Antibody Fv variants against a DUF2007 domain-containing protein

The target is a DUF2007 domain-containing protein from Kangiellaceae, or possibly one domain of it: MSLVVAETYPNTMQAHIARGLLESHGINATILHEHTHSTYSFALGEVPLMVDEENYIRAKEILNEELPPDPIESFSA

The starting Fv, with its heavy (H:) and light (L:) chains each numbered sequentially: VH: QVQLQESGPGLVKPSETLSLTCTVSGFSVSRHAWHWVRQAPGKGLEWLGVIYNPDFTYYNTPFTSRLTISVDTSKNQFSLKLSSVTAADTAVYYCARQRNLAFDHWGQGTLVTVSS VL: EIVLTQSPDFQSVTPKEKVTITCRASQSVGNNLHWYQQKPDQSPKLLIKHASTLQSGIPSRFSGSGSGTDFTLTINSLEAEDAATYYCQQSQSNRLTFGQGTKLEIK

In silico complex, binder last:
Amino acid sequence: MSLVVAETYPNTMQAHIARGLLESHGINATILHEHTHSTYSFALGEVPLMVDEENYIRAKEILNEELPPDPIESFSA
Amino acid sequence: QVQLQESGPGLVKPSETLSLTCTVSGFSVSRHAWHWVRQAPGKGLEWLGVIYNPDFTYYNTPFTSRLTISVDTSKNQFSLKLSSVTAADTAVYYCARQRNLAFDHWGQGTLVTVSS
Amino acid sequence: EIVLTQSPDFQSVTPKEKVTITCRASQSVGNNLHWYQQKPDQSPKLLIKHASTLQSGIPSRFSGSGSGTDFTLTINSLEAEDAATYYCQQSQSNRLTFGQGTKLEIK
């Protein structure tokens, strides 16, 4: 299985939070830490979060929503 | 339906530990990132730190030596401990939920006064 | 640390007028800039996320614009209940910061 970028985050704190969210849904995720030696191959300051490609669609759904898991919970806000 | 409520002592003596709890209802504390933010009287908002259950915490730089944020999933709560307090730590303390990189739900806030 | 500087610190405004509040970042925050309203003795309330996205349940008279370092919160046709302090906040860096606040009062 190959890893693909599910999302990029502005900083490492947000990448770690997003990894935790995916893992709470049973999706393994890996943060690519930026090292100074590799900065020439991609944009500086972006932190990629990687998932197995078979989980990409589900991972994007979870990350894009950042919601309570049940729409009924949102009715009484 | 997500609600957050801060609780804890309103008065803390200098040099002691400030301890607060945020009770989360309507949603599992395990599912999102949770933050503490404070506001000194008449002042602006200051971010303290974040927890994502229970393996990840990140603290604002001035507080790294004094702050501990923890979660109790059995009670659906997360907590703040701030050690060695001074009068400068007098503030209203808020707990907040992060969603989409922003704070979409806040508790009502609780005033903590640090005084002899 | 990314410093957010709001302008003005204070503004006395007339109902139904258009109000603009600015937030300037000391370095680029992309669109990772959010706006909150805090009424007296209340907790902050999210108005705008990611510079321009209106939070659900917020009246359409509120709008946000900008990217990078310069951001604007606009209130079209101000209402009396809009008297509050407004804060910008960035989520670009690990260390989250808020602007110093802009207090609006009604004349």

All structures and outcomes here are computed predictions, and none has been tested by experiment.

The first step, H:Y52R, leaves predicted binding about the same. In CDR-H2, the tyrosine lies against target I17, G20 and L21. Arginine still covers I17 and L21 and hydrogen bonds to target S24 and the G20 backbone, while a shift in pose lets H:N100 bond to target E66. The polar gains may only offset the loss of the ring. The starting Fv remains the working design.

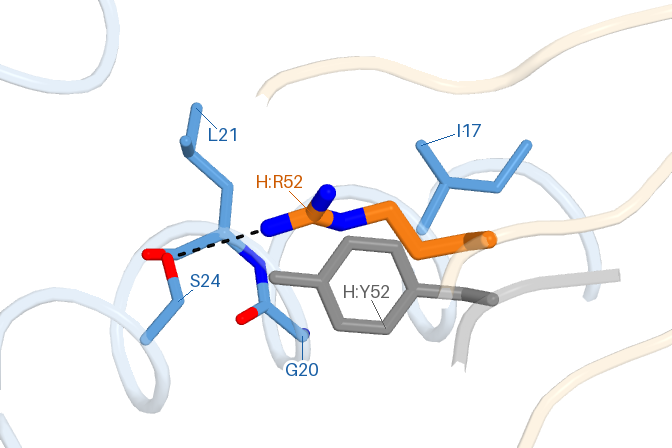
H:Y52R, with the old side chain in gray, the new one in orange and target I17, G20, L21 and S24 in blue. These views use one predicted model apiece and draw its polar contacts as dashes; the text follows the consensus of the predictions, so the two can differ.

H:G26N+L:Q92Y ranks about level with the working design and is not kept. Position H:26 makes no lasting contact with either residue. In CDR-L3, L:Y92 retains the backbone hydrogen bond to target N11 and adds packing against target P10 as the pose shifts, for no net benefit in this pair.

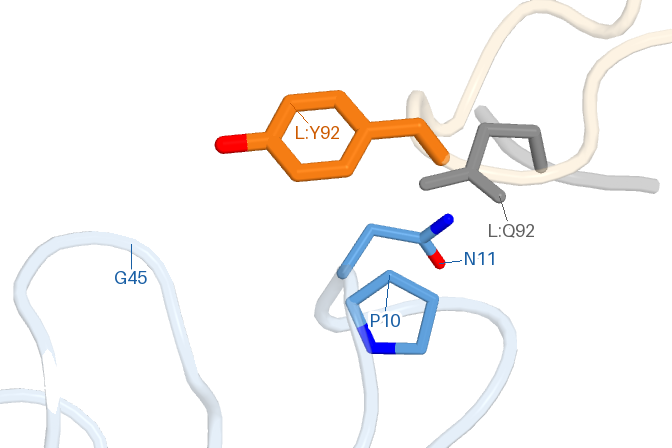
L:Q92Y beside target P10, N11 and G45.

H:A33F is predicted to impair binding severely. The CDR-H1 alanine rests against I17 on a target helix, and with phenylalanine the Fv cannot be placed reliably. A space that suits a methyl group probably has no room for a ring, and the alanine stays.

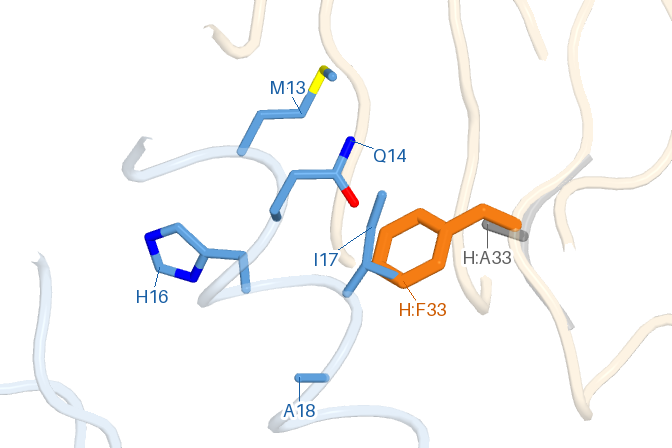
H:A33F laid onto the earlier pose, with target M13, Q14, H16, I17 and A18.

With H:Y58I+H:Q98N, computed binding goes down sharply. In the working design, H:Y58 contacts target M13 and H:Q98 in CDR-H3 hydrogen bonds to target Q14. The variant has no dependable pose and is dropped. Asparagine may be too short to reach Q14, and isoleucine may fit M13 less well, but the two effects cannot be separated.

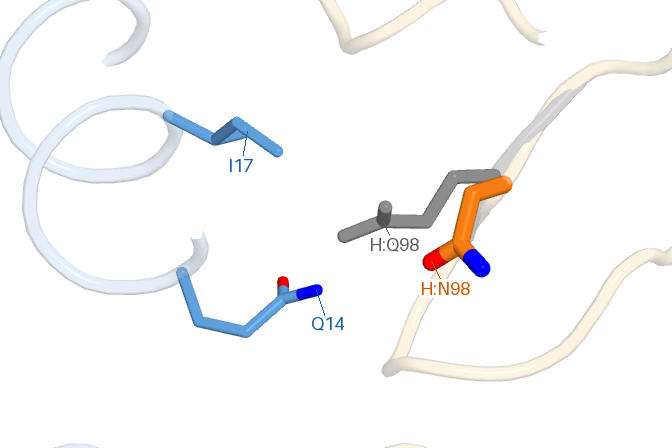
H:Q98N laid onto the earlier pose, near target Q14 and I17.

H:H32W+H:A33Y gives a far poorer predicted binder and is set aside. Before the changes, H:H32 only grazes target E66 and H:A33 meets target I17. Afterwards the placement of the Fv is uncertain. Crowding at H:33 would agree with the phenylalanine result, although the tryptophan may contribute.

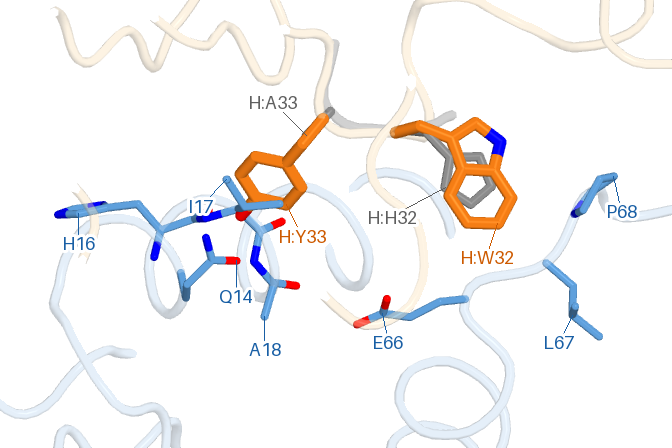
H:H32W+H:A33Y laid onto the earlier pose, with target residues including Q14, I17 and E66.

H:R31H+H:N100S is predicted to improve binding and becomes the working design. At H:31, both arginine and histidine lightly brush target L21 and S24. In CDR-H3, H:N100 has no stable partner, whereas H:S100 hydrogen bonds through its backbone to target E66. The pose shifts, and H:R99 gains a salt bridge to the same glutamate. Better pairing of CDR-H3 with this acidic stretch may explain the gain, though neither change can be credited alone.

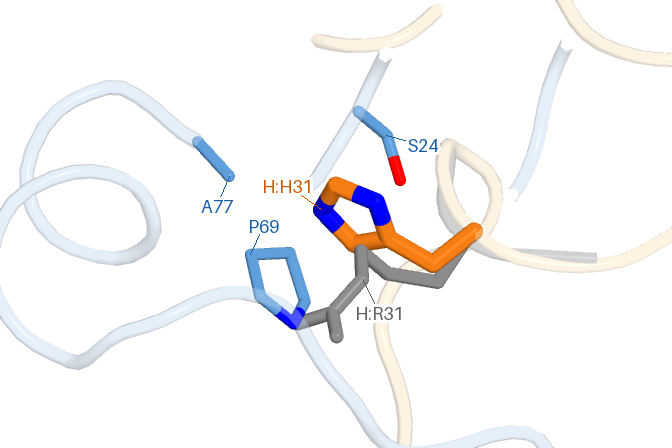
H:R31H with target S24, P69 and A77, the old binder laid onto the new pose.

L:S93T ranks higher and is carried forward. The serine's backbone hydrogen bond to target N11 gives way to a glancing contact, so the local chemistry does not explain the result. The benefit may come from the accompanying shift in pose. H:H31 now meets target S24, H:H32 moves from target E66 to L21, and H:Y52 exchanges target G20 for M13, which framework residue H:W47 no longer contacts.

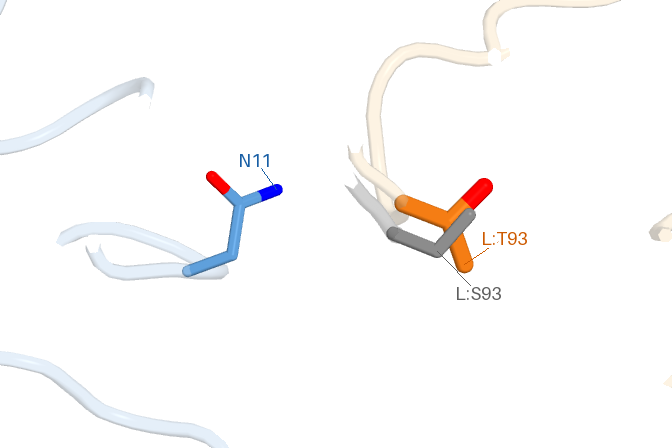
L:S93T next to target N11.

By the model, L:N94I makes the Fv much less likely to bind. This CDR-L3 asparagine hydrogen bonds to target N11 and lies against M13. With isoleucine, the Fv takes a different pose in which L:I94 sits by target E54 and I57. An isoleucine side chain cannot hydrogen bond, which suggests that the amide helps hold the loop at N11. The asparagine is retained.

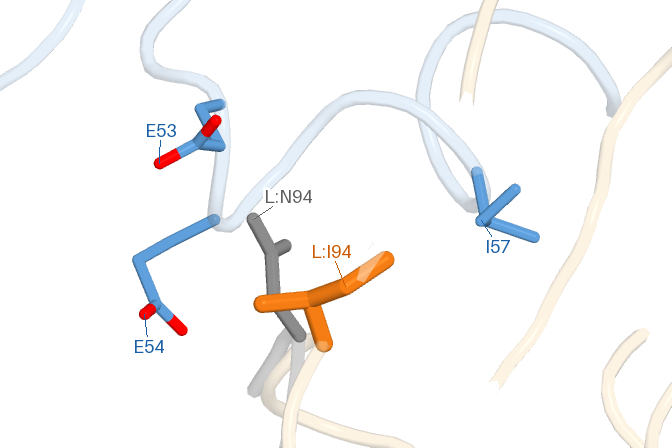
L:N94I with target E53, E54 and I57, the old binder laid onto the new pose.

Computed binding falls steeply with H:Y52W+L:T93P, and neither change is kept. Tryptophan covers target M13, H16 and I17 as tyrosine does and adds a hydrogen bond to H16. L:P93 makes a backbone hydrogen bond to target N11, which threonine only skims. In the shifted pose, H:H31 bonds to target S24, and H:N53 trades its bond to the target H16 backbone for contact with G20. These mostly favorable contacts do not account for so large a drop.

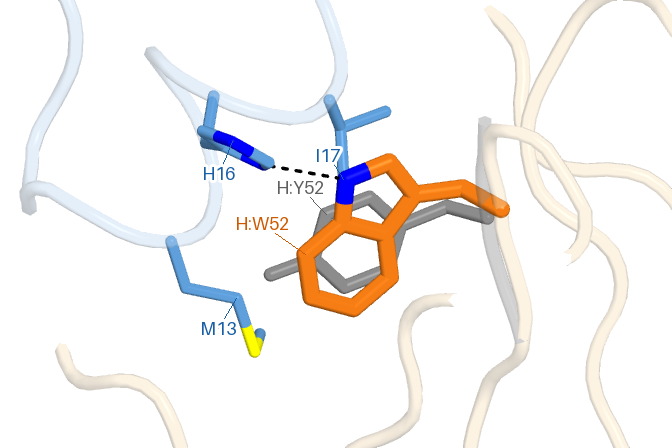
H:Y52W with target M13, H16 and I17, the old binder laid onto the new pose.

H:Y52K+H:S100N ranks far lower and is discarded. The Fv docks differently: H:52 leaves target M13, H16 and I17 for I57 and K60, and H:100 swaps a hydrogen bond to the target L63 backbone for one from its own backbone to target E61. Loss of the ring is a plausible cause, but it is not isolated here, and arginine is tolerated at H:52 in the starting design.

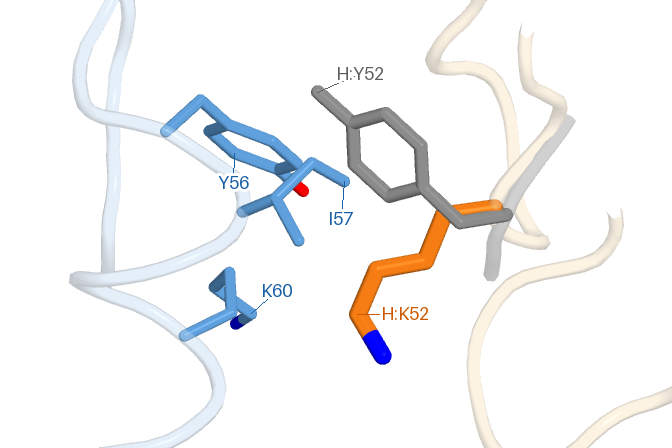
H:Y52K with target Y56, I57 and K60, the old binder laid onto the new pose.

The step H:H31S+L:Q92F yields a much poorer predicted binder, so the working design stands. Serine gives up the histidine's packing against target S24 and only just reaches L21. L:F92 keeps the backbone bond to target N11 and adds contact with P10 and G45. As the pose shifts, H:H32 loses target L21, H:Y52 slides from target M13 and H16 toward G20, and H:W47 returns to M13. This undoes much of the rearrangement seen with L:S93T, which may be the cost, though either change could drive it.

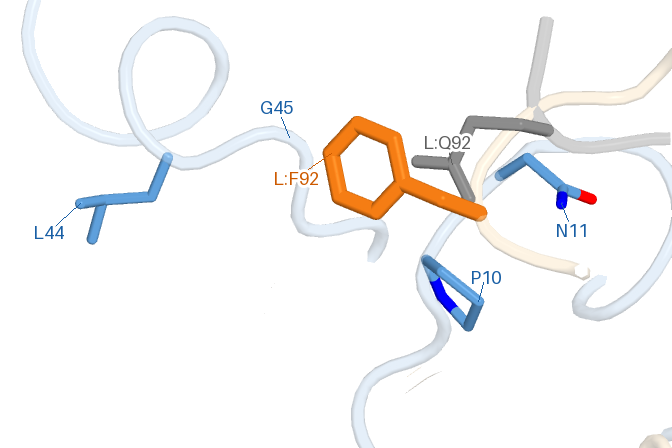
L:Q92F among target P10, N11, L44 and G45.

H:V50T is predicted to impair binding greatly and is not adopted. The CDR-H2 valine touches target M13, while the threonine variant has no well-defined placement. The two side chains are nearly the same shape, so the likely problem is a hydroxyl replacing a methyl beside the nonpolar methionine.

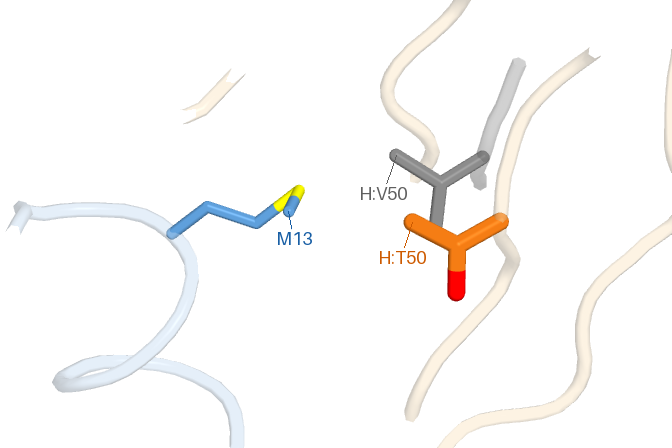
H:V50T beside target M13.

With H:V50E+L:N94S, the Fv is far less likely to bind, by the model, and the pair is dropped. Both original residues contact target M13, and L:N94 also bonds to target N11. No trustworthy pose emerges for the variant. Burying a charge beside methionine and shortening the partner of N11 could each be costly, in line with the single changes at these positions.

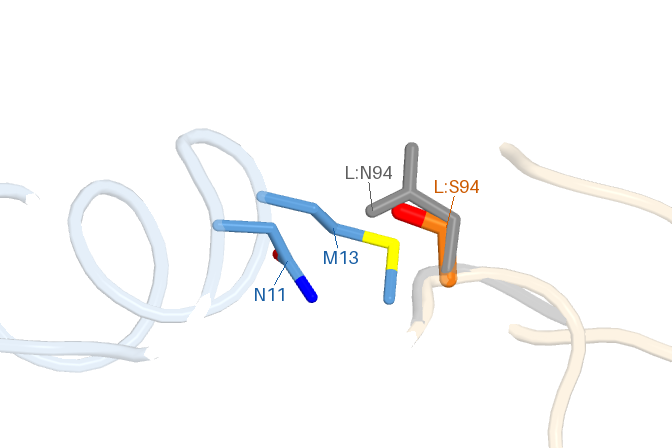
L:N94S laid onto the earlier pose, with target N11 and M13.

H:Y58F sends computed binding down a long way, so tyrosine stays. Either ring lies against target M13. Elsewhere, H:F56 loses contact with target H16 and H:H31 gains a hydrogen bond to target S24. The tyrosine hydroxyl appears to matter, but the contacts do not show why.

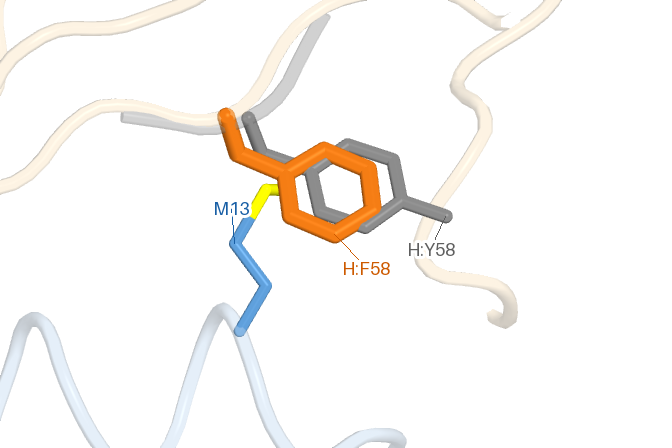
H:Y58F with target M13, the old binder laid onto the new pose.

H:H32L+H:S100N is a better predicted binder and becomes the working design. Leucine takes over the histidine's contact with target L21, giving it a fully nonpolar partner. H:100, an asparagine again, loses the hydrogen bond to the target L63 backbone and sits loosely by L63, N64 and E65, while H:Y58 comes away from target M13. A better hydrophobic match at L21 is a reasonable explanation, although the leucine is not tested alone.

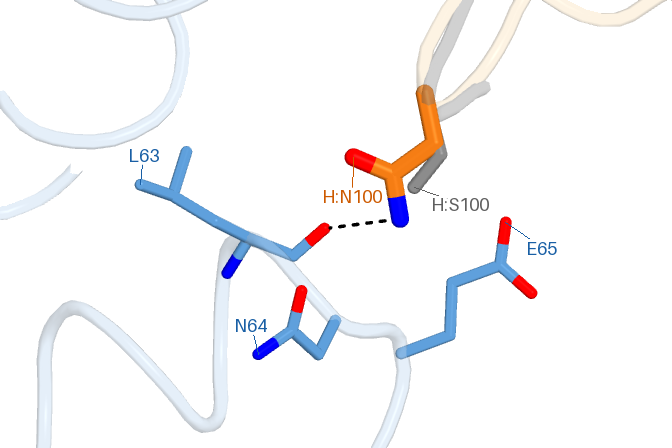
H:S100N with target L63, N64 and E65, the old binder laid onto the new pose.

L:G30R makes little difference to computed binding and is not taken forward. The CDR-L1 glycine has no persistent contact, whereas arginine forms a salt bridge with target E46 and hydrogen bonds to the target L44 backbone. H:Y58 also regains target M13, and H:D104 is no longer near the like charge of target E65. Exposed salt bridges often barely repay the cost of displacing water, which may be why the extra contacts bring no clear gain.

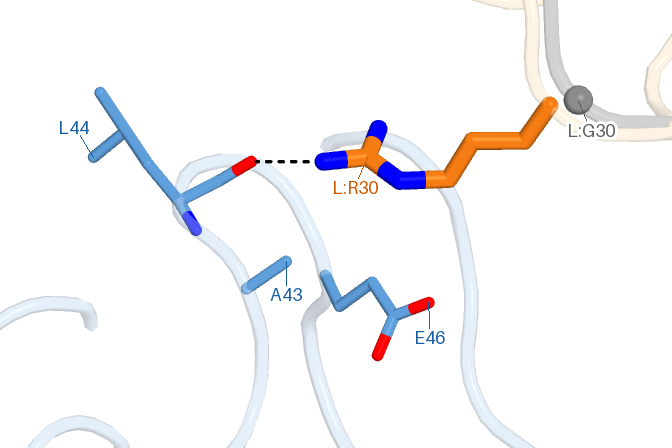
L:G30R near target A43, L44 and E46.

H:S28R+H:Y52L ranks much lower and is left behind. In the working design, H:S28 has only marginal contact with target I72, while H:Y52 lies across target M13 and I17. The variant cannot be docked with confidence. Leucine may be a poor substitute for the flat ring, but an effect of the arginine cannot be excluded.

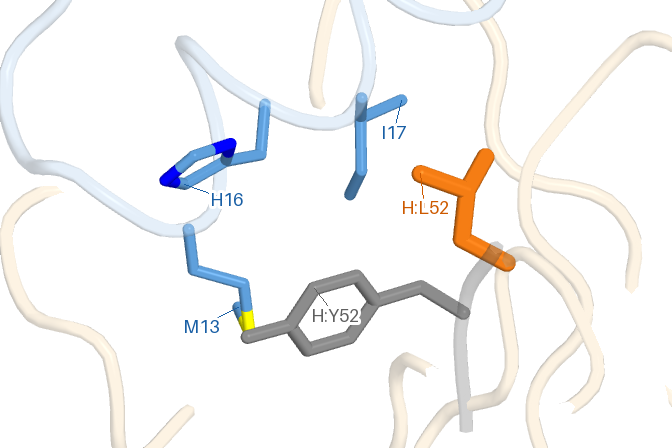
H:Y52L with target M13, H16 and I17.

H:A33M+L:N94A is predicted to impair binding heavily and is not kept. The changes enlarge the residue facing target I17 and remove the amide that meets target N11 and M13, and the resulting pose is unreliable. Either could be enough, given the earlier substitutions at both sites.

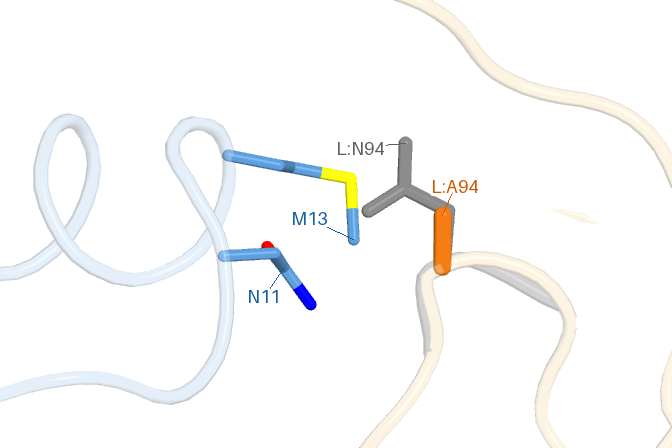
L:N94A laid onto the earlier pose, with target N11 and M13.

The best design overall is H:R31H+H:H32L+L:S93T, with H:100 back at its starting asparagine. It ranks far higher than the start, and its interface is predicted with moderate confidence. Its sequence is: VH: QVQLQESGPGLVKPSETLSLTCTVSGFSVSHLAWHWVRQAPGKGLEWLGVIYNPDFTYYNTPFTSRLTISVDTSKNQFSLKLSSVTAADTAVYYCARQRNLAFDHWGQGTLVTVSS VL: EIVLTQSPDFQSVTPKEKVTITCRASQSVGNNLHWYQQKPDQSPKLLIKHASTLQSGIPSRFSGSGSGTDFTLTINSLEAEDAATYYCQQSQTNRLTFGQGTKLEIK

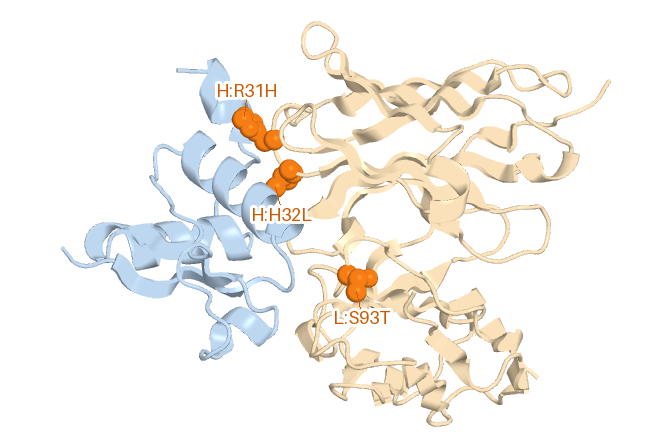
The whole final complex, with the target in pale blue, the binder in pale orange and the side chains that differ from the start as orange spheres.

The predictions favor a binder that fits closely over the nonpolar helical face formed by target M13, I17 and L21. That means a small alanine at H:33 against I17, tyrosine at H:52 across M13 and I17, and probably leucine at H:32 against L21, with histidine at H:31 beside target S24. They also favor valine at H:50 and tyrosine at H:58. Neither is a main contact in the final model, yet even conservative changes there rank far lower.

Around this patch, the favored contacts are largely polar. L:N94 and the L:Q92 backbone hydrogen bond to target N11, H:Q98 to target Q14, and H:N53 to the target H16 backbone, while H:L101 and L:N32 lie against target P10. Threonine is preferred to serine at L:93, apparently for its effect on the pose. The target's acidic stretch takes basic partners in the model, with H:R97 and H:R99 pairing with D70, and H:R99 and L:K49 with E65, while H:F27 rests on target D70 and I72.

The predictions argue against bulk at H:33, a polar or charged residue at H:50, removal of the H:Y58 hydroxyl and replacement of L:N94. They also suggest caution at H:52 and H:98, although the losses there come only from paired changes. Added contacts at the rim, as at L:30 and L:92, bring no predicted gain in the variants tried.